# A nanobody against a PAAR domain-containing protein

The target is a PAAR domain-containing protein from Oxalobacteraceae, possibly just one domain of it: MSIVGFIVVGDRTSHGGVALTGDQTWLVDGAAVARMGDLVSCPRCQRTVSIATSKDPAFTSFGAPAAFDGDRTDCGAILYSRHNAHAGLSDGAGA

The starting nanobody is: QVQLVESGGGLVQAGGSLRLSCAASGRTSSINSMGWFRQAPGKEREFVAAIYLSDGDTYYADSVKGRFTISRDNAKNTVYLQMNSLKPEDTAVYYCAASSKRYFGYGIGPYDYWGQGTQVTVSS

The two are predicted to dock like this:
């Protein structure tokens, strides 16, 4: 059993990107939690992309599911949580 | 299924004090944290203070540290925001918010429930 961490603004992707937006009323260690539909930069794809998956679609804020370590952008990049293992949900809630 | 009602707002001169209250009703046993946000005209809603009901830990925005104090009664159905040394920049609608979401670690939010807001106006 382990903790699958939330994605927050500033978290990196496998394409060298960075999560750009999140819920400003939901802060983990001072950083906004990103959700499905939030924006991510993507240098490899040379565009701004959106978070496309959630490991727990029922765990929402303002109707958008939170994103977790291992979730993907619409360009297929993998999101990495800096809070993985210590701020998130048990991995039984994710894929 | 949880309702939040703010009170205690009003007009006060700079340097003055106000105490805001937020009464929670409904299925309040599921609430794990409560907090205050504020929104000035033309600005985004911003975090002010939060309290976790399990351990009483408190968190404050830098702009209010040392001037504002969040507290609760022992029944945890009401939280208060004591606002001292008020400045014109504190003028805003103050919203009470509550979270019932559970997760490992600590954060501020996500807030599932919001009050209607109470106006605080600080005059020069």
């Amino acid at each position: 059993m382990s903790i699958v961490g939330f994605i927050v603004v500033g978290d990196r992707t496998s394409h060298g990107g960075v999560a750009l937006t999140g819920d400003q009323t939901w802060l983990v260690d001072g950083a906004a939690v990103a959700r499905m539909g939030d924006l991510v930069s993507c240098p490899r794809c040379q565009r701004t992309v959106s978070i496309a998956t959630s490991k727990d679609p029922a765990f929402t804020s303002f109707g958008a599911p939170a994103a977790f370590d291992g979730d993907r952008t619409d360009c297929g990049a993998i999101l990495y949580s800096r809070h993985n293992a210590h701020a998130g949900l048990s991995d039984g809630a994710g894929a | 299924q949880v309702q939040l009602v703010e009170s205690g707002g009003g007009l006060v001169q700079a340097g003055g004090s106000l105490r805001l209250s937020c009464a929670a009703s409904g299925r309040t046993s599921s609430i794990n944290s409560m907090g205050w946000f504020r929104q000035a005209p033309g600005k985004e809603r911003e975090f002010v203070a939060a309290i976790y009901l399990s351990d009483g830990d408190t968190y404050y925005a830098d702009s209010v540290k040392g001037r504002f104090t969040i507290s609760r009664d022992n029944a945890k159905n009401t939280v208060y925001l004591q606002m001292n040394s008020l400045k014109p920049e504190d003028t805003a609608v103050y919203y009470c918010a509550a979270s019932s979401k559970r997760y490992f670690g600590y954060g501020i939010g996500p807030y599932d429930y919001w009050g209607q807001g109470t106006q605080v106006t600080v005059s020069s």

The site lies in target loops and takes in M1, I3, F6, the stretches Q24 to D29 and F59 to F62, and H86 to S90. The binder meets it mainly with its CDR3 loop, while framework residues F37 and W114 rest on target T25. Numbering runs sequentially along each chain, without an antibody numbering scheme.

Every structure and every change in binding described here comes from computation, and none has been measured. Each step makes a mutation in the best design so far and is compared with that design.

## CDR3 along target W26, L27 and I3

Problem: What happens with P110→F, in the binder's CDR3?

Solution: Predicted binding is greatly reduced. P110 sits against target W26, whereas the phenylalanine variant cannot be placed reliably on the target. Proline is compact and restrains the backbone, so a large ring may crowd the site, disturb the loop, or both.

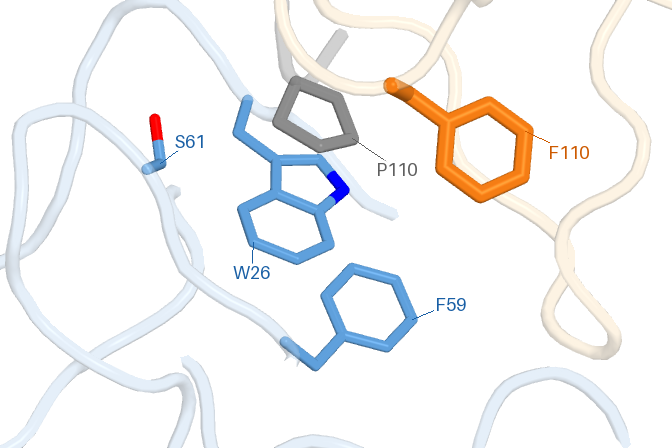
P110→F near target W26, F59 and S61, with the old side chain gray, the new one orange and target residues blue. Only one of the repeated predictions is pictured each time, with dashes for its possible hydrogen bonds; some don't hold up in repeat predictions, and the text doesn't count them.

Problem: How does I108→G, in the same loop, fare?

Solution: It sharply reduces predicted binding. I108 forms a backbone hydrogen bond with target L27 and also packs against it, and glycine keeps only the bond. Binder G109 gains a backbone hydrogen bond to target W26, and binder P110 reaches F59 and S61, but these apparently cannot replace the hydrophobic contact.

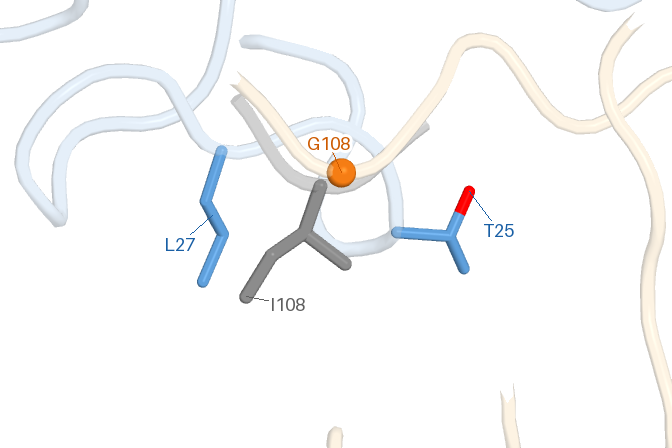
I108→G beside target T25 and L27.

Problem: What does F104→L, trading a CDR3 ring for a branched chain, do?

Solution: Predicted binding is reduced. F104 lies against target I3, L89 and S90, and its backbone hydrogen-bonds to that of G88. Leucine holds on to all of this except L89. It is still hydrophobic, but probably covers the patch less fully than a flat ring.

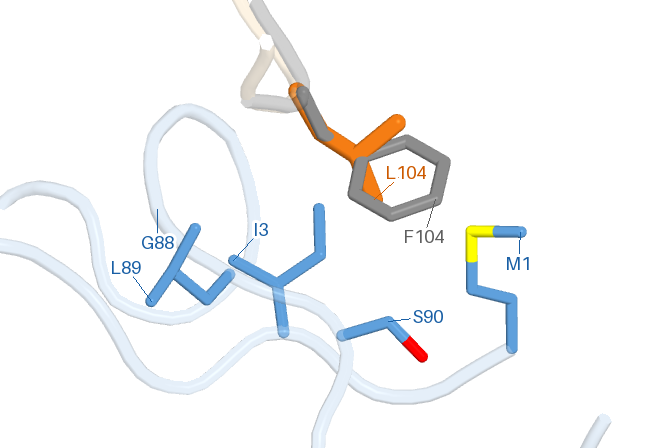
F104→L among target M1, I3, G88, L89 and S90.

Problem: What follows from P110→H?

Solution: A large reduction in predicted binding follows. Proline's contact with target W26 gives way to a complex too uncertain to interpret. Histidine is smaller and more polar than phenylalanine yet also fails, which suggests that proline's compactness or backbone restraint matters.

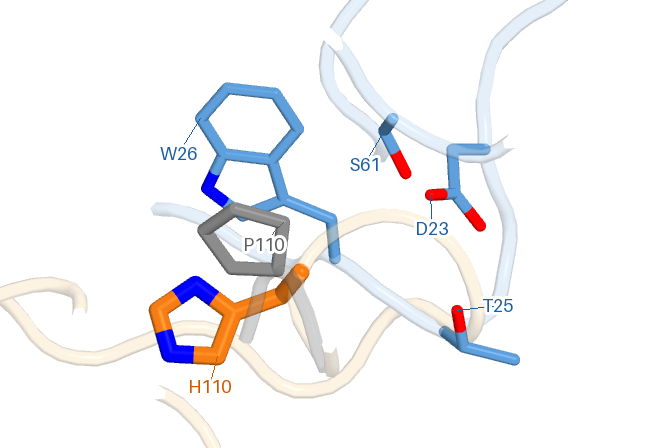
P110→H laid onto the earlier design's pose, near target D23, T25, W26 and S61.

## Binder position 103 and the stretch from 107 to 110

Problem: What is the effect of Y103→F, which removes a hydroxyl from CDR3?

Solution: Predicted binding is improved, and this becomes the best design so far. Y103 packs against target F6, W26 and F59. Phenylalanine keeps F6 and W26 and exchanges F59 for V28, while binder P110 picks up F59. These neighbours are largely nonpolar, so the hydroxyl may be poorly accommodated among them. The following steps carry F103.

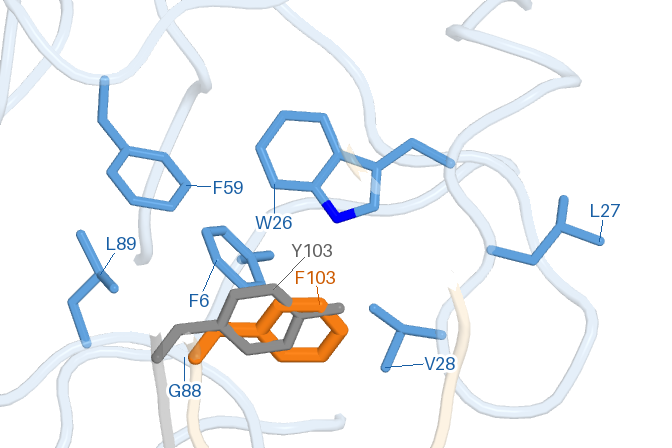
Y103→F with target F6, W26, V28 and F59.

Problem: How does the design respond to G109→A, which adds a methyl group to CDR3?

Solution: Predicted binding is heavily reduced. G109 only grazes target T25 and W26, yet with alanine no dependable binding arrangement emerges. Glycine may be needed for a close approach, or for a backbone shape that other residues adopt with difficulty.

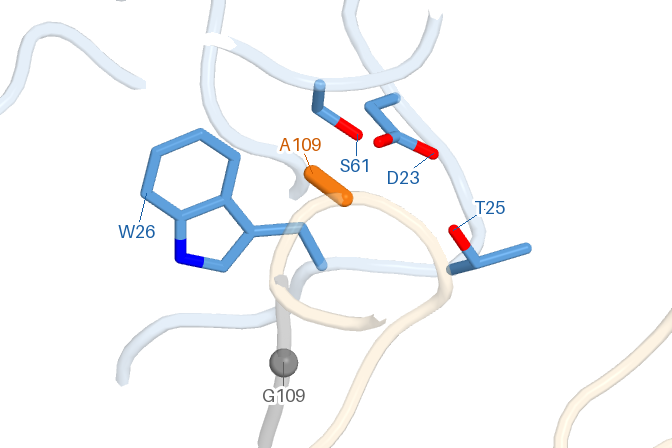
G109→A laid onto the earlier design's pose, near target D23, T25, W26 and S61.

Problem: Where does P110→W lead?

Solution: It leads to much reduced predicted binding. Proline now touches target F59 as well as W26, while the tryptophan variant has no trustworthy placement. Aromatic neighbours on the target seem insufficient to make this a place for an aromatic side chain.

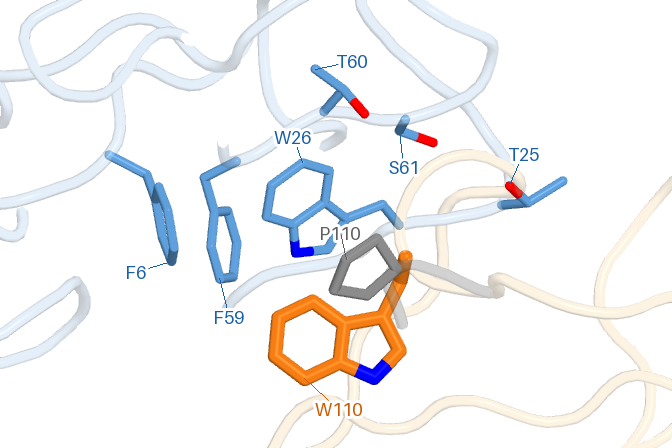
P110→W laid onto the earlier design's pose, near target W26, F59, T60 and S61.

Problem: What comes of G107→V, a branched side chain in place of a CDR3 glycine?

Solution: Predicted binding is reduced by a wide margin. G107 only brushes target L27 and V28. Valine packs against V28, but the binder shifts: its framework R45 meets target T25, its F103 loses V28, and its F104 loses M1 and I3. The added bulk seems to buy a local contact by displacing more valuable ones.

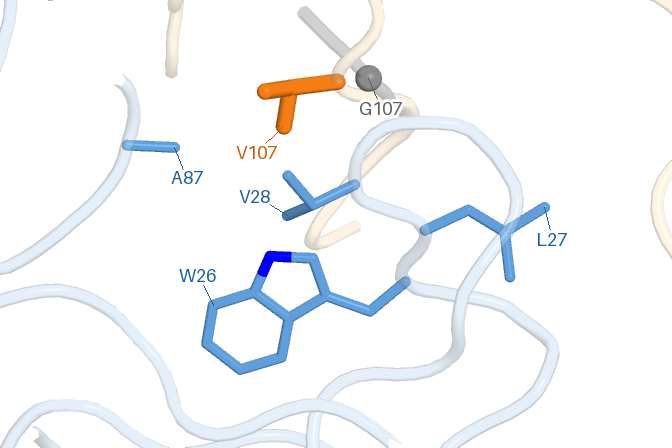
G107→V beside target W26, L27, V28 and A87.

Problem: What does I108→T do?

Solution: Here predicted binding is strongly reduced. Threonine preserves the backbone hydrogen bond with target L27 but loses the packing against it, and binder F103 gains target F59. Threonine branches like isoleucine but is shorter and polar. Together with the glycine result, this points to a need for hydrophobic reach.

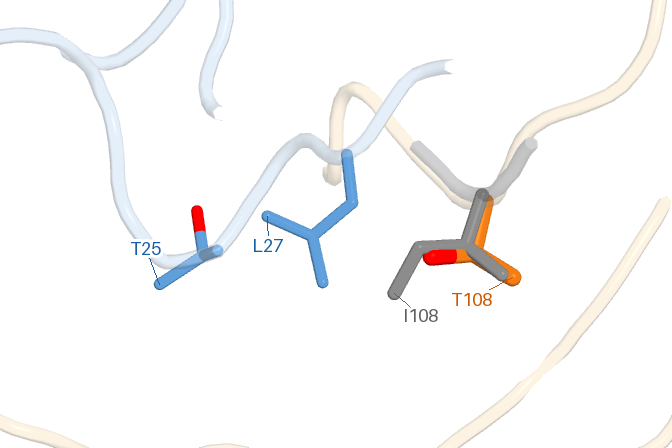
I108→T beside target T25 and L27.

## Binder positions 104 and 109

Problem: How does F104→N, which introduces a polar amide, turn out?

Solution: Predicted binding is greatly reduced. In the best design so far, F104 rests on target M1 and I3 and keeps its backbone hydrogen bond with G88. Asparagine retains I3 and the bond but loses M1. A short polar group is probably a poor cover for these hydrophobic side chains.

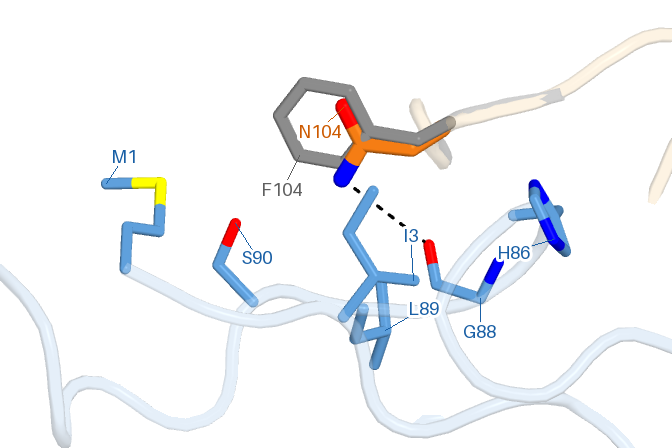
F104→N with target M1, I3 and G88.

Problem: And F104→M, with a flexible nonpolar chain?

Solution: The result is a steep reduction in predicted binding. Methionine touches target M1 and I3 and bonds to the G88 backbone just as phenylalanine does, so the contacts do not explain the loss. The ring's rigidity and broad face may matter.

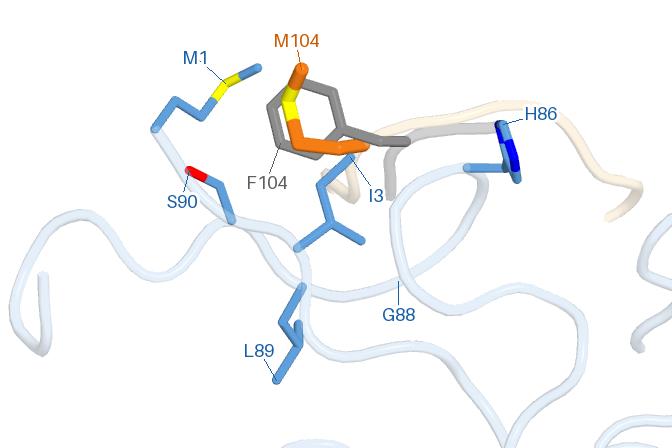
F104→M with target M1, I3 and G88.

Problem: What happens with the small side chain of F104→S?

Solution: Predicted binding ends up far reduced. Serine keeps target I3 and the backbone bond with G88, loses M1, and adds a hydrogen bond to S90. That bond probably repays little of the nonpolar surface given up, especially as water can satisfy a serine too.

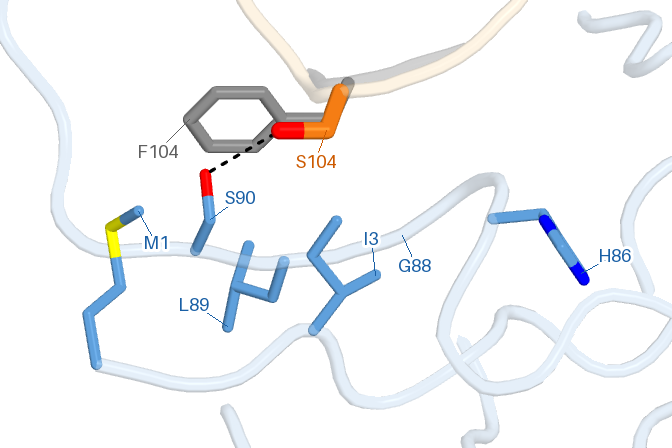
F104→S with target M1, I3, G88 and S90.

Problem: What is the outcome of G109→Y?

Solution: Predicted binding is severely reduced. Glycine lies lightly against target T25 and W26, and with tyrosine the binder's position becomes unreliable. Since even alanine fails, the likely difficulty is having a side chain here at all.

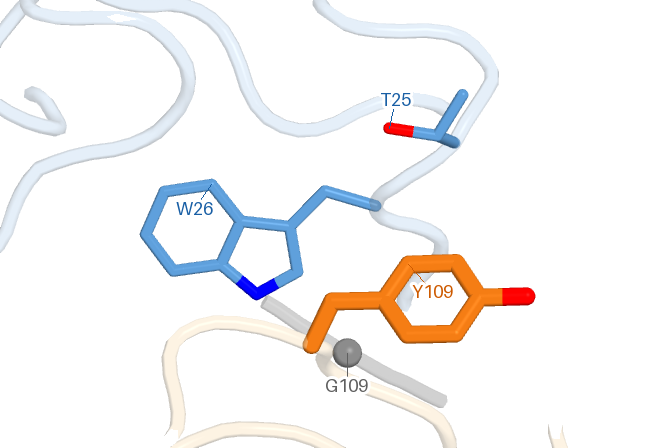
G109→Y next to target T25 and W26.

Problem: How does F104→R, which brings in a positive charge, fare?

Solution: It leaves predicted binding much reduced. The backbone bond with target G88 survives, but the packing on M1 and I3 disappears. Arginine forms no salt bridge in exchange, and its charge is presumably ill suited to this hydrophobic patch.

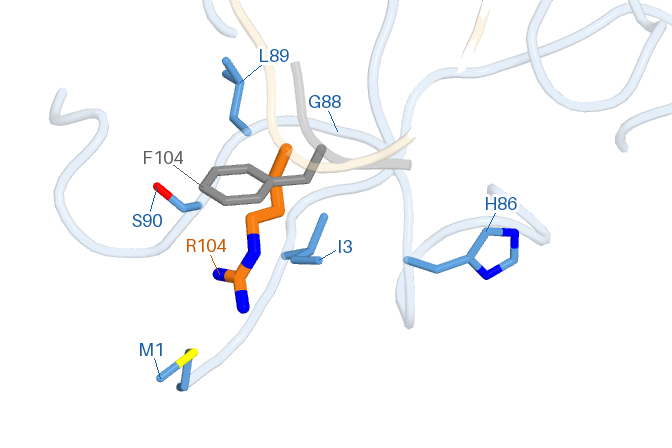
F104→R with target M1, I3 and G88.

## Binder positions 101 to 103, near target F59

Problem: What does F103→W, enlarging the ring system, do?

Solution: Predicted binding is improved, making this the best design so far. Tryptophan keeps phenylalanine's contacts with target F6 and V28 and trades W26 for F59, which binder P110 releases. Its broad, mostly nonpolar surface may span this hydrophobic cluster more fully. W103 is carried forward.

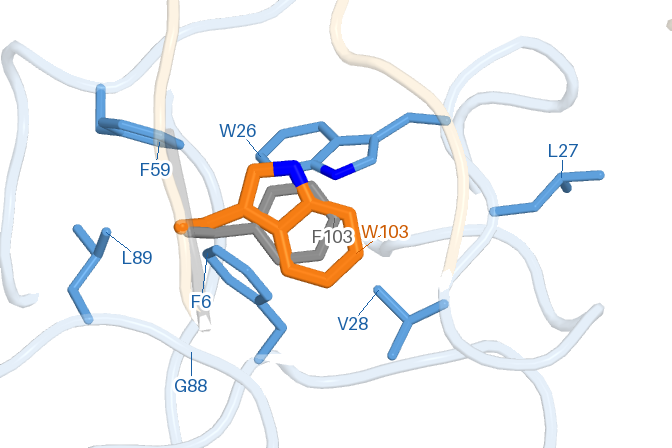
F103→W with target F6, W26, V28 and F59.

Problem: What is the effect of K101→Y, also in CDR3?

Solution: This mutation reduces predicted binding. K101 packs against target F59. Tyrosine does too, and it adds hydrogen bonds to T60, including its backbone, while binder P110 regains F59. The contacts look richer and leave the reduction unexplained.

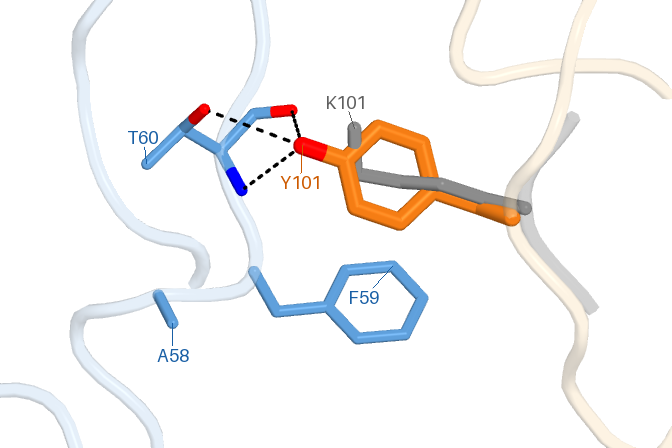
K101→Y beside target A58, F59 and T60.

Problem: What comes of R102→K, which exchanges one positive CDR3 side chain for another?

Solution: Predicted binding is essentially unchanged, and the best design so far keeps R102. Arginine and lysine alike make only glancing contact with target F59 and L89. A swap that preserves charge at such a peripheral position probably alters little.

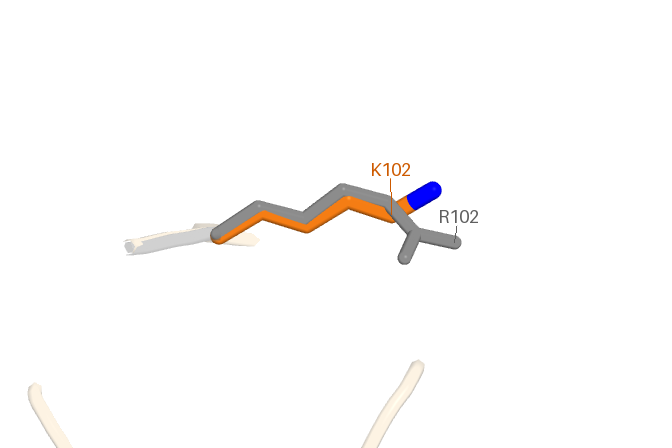
R102→K, with no target residue close enough to be drawn.

## The whole interface

The best design overall differs from the start only by Y103→W, reached by way of phenylalanine. Its predicted binding is improved over the start, and its modelled interface is moderately confident.

Its sequence is: QVQLVESGGGLVQAGGSLRLSCAASGRTSSINSMGWFRQAPGKEREFVAAIYLSDGDTYYADSVKGRFTISRDNAKNTVYLQMNSLKPEDTAVYYCAASSKRWFGYGIGPYDYWGQGTQVTVSS

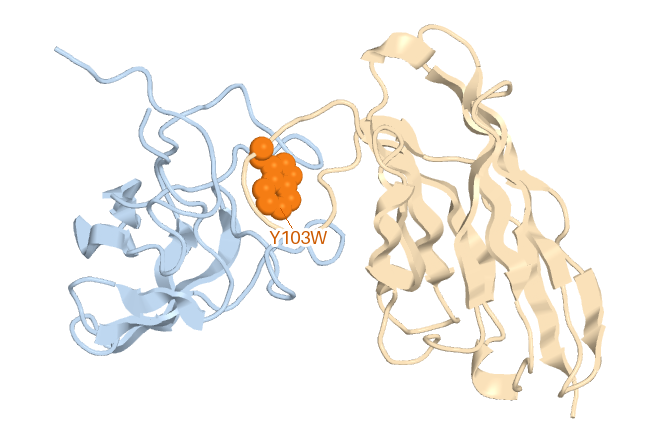
The whole complex, with the target pale blue, the binder pale orange and the changed side chain, W103, as orange spheres.

## What this target wants from a binder

The predictions favor aromatic side chains on the target's hydrophobic patches. At binder position 103, tryptophan does best of those tried, lying on target F6, V28 and F59. At 104 they favor phenylalanine over target M1 and I3, ahead of every aliphatic, polar or charged replacement tried. At 108 they favor isoleucine against target L27.

Backbone hydrogen bonds join binder F104, Y106 and I108 to target G88, D29 and L27 respectively. At 104 and 108, keeping the bond is not enough to preserve predicted binding when the side chain changes. Binder F37, Y111 and W114 pack on target T25, with W114 also reaching F62, though no step tests them.

The predictions also favor glycine at binder positions 107 and 109, proline at 110, and lysine over tyrosine at 101, while 102 accepts arginine or lysine. They argue against adding bulk at 107, 109 or 110, giving up hydrophobic packing at 104 or 108, and counting on an extra hydrogen bond to compensate for a poorer fit.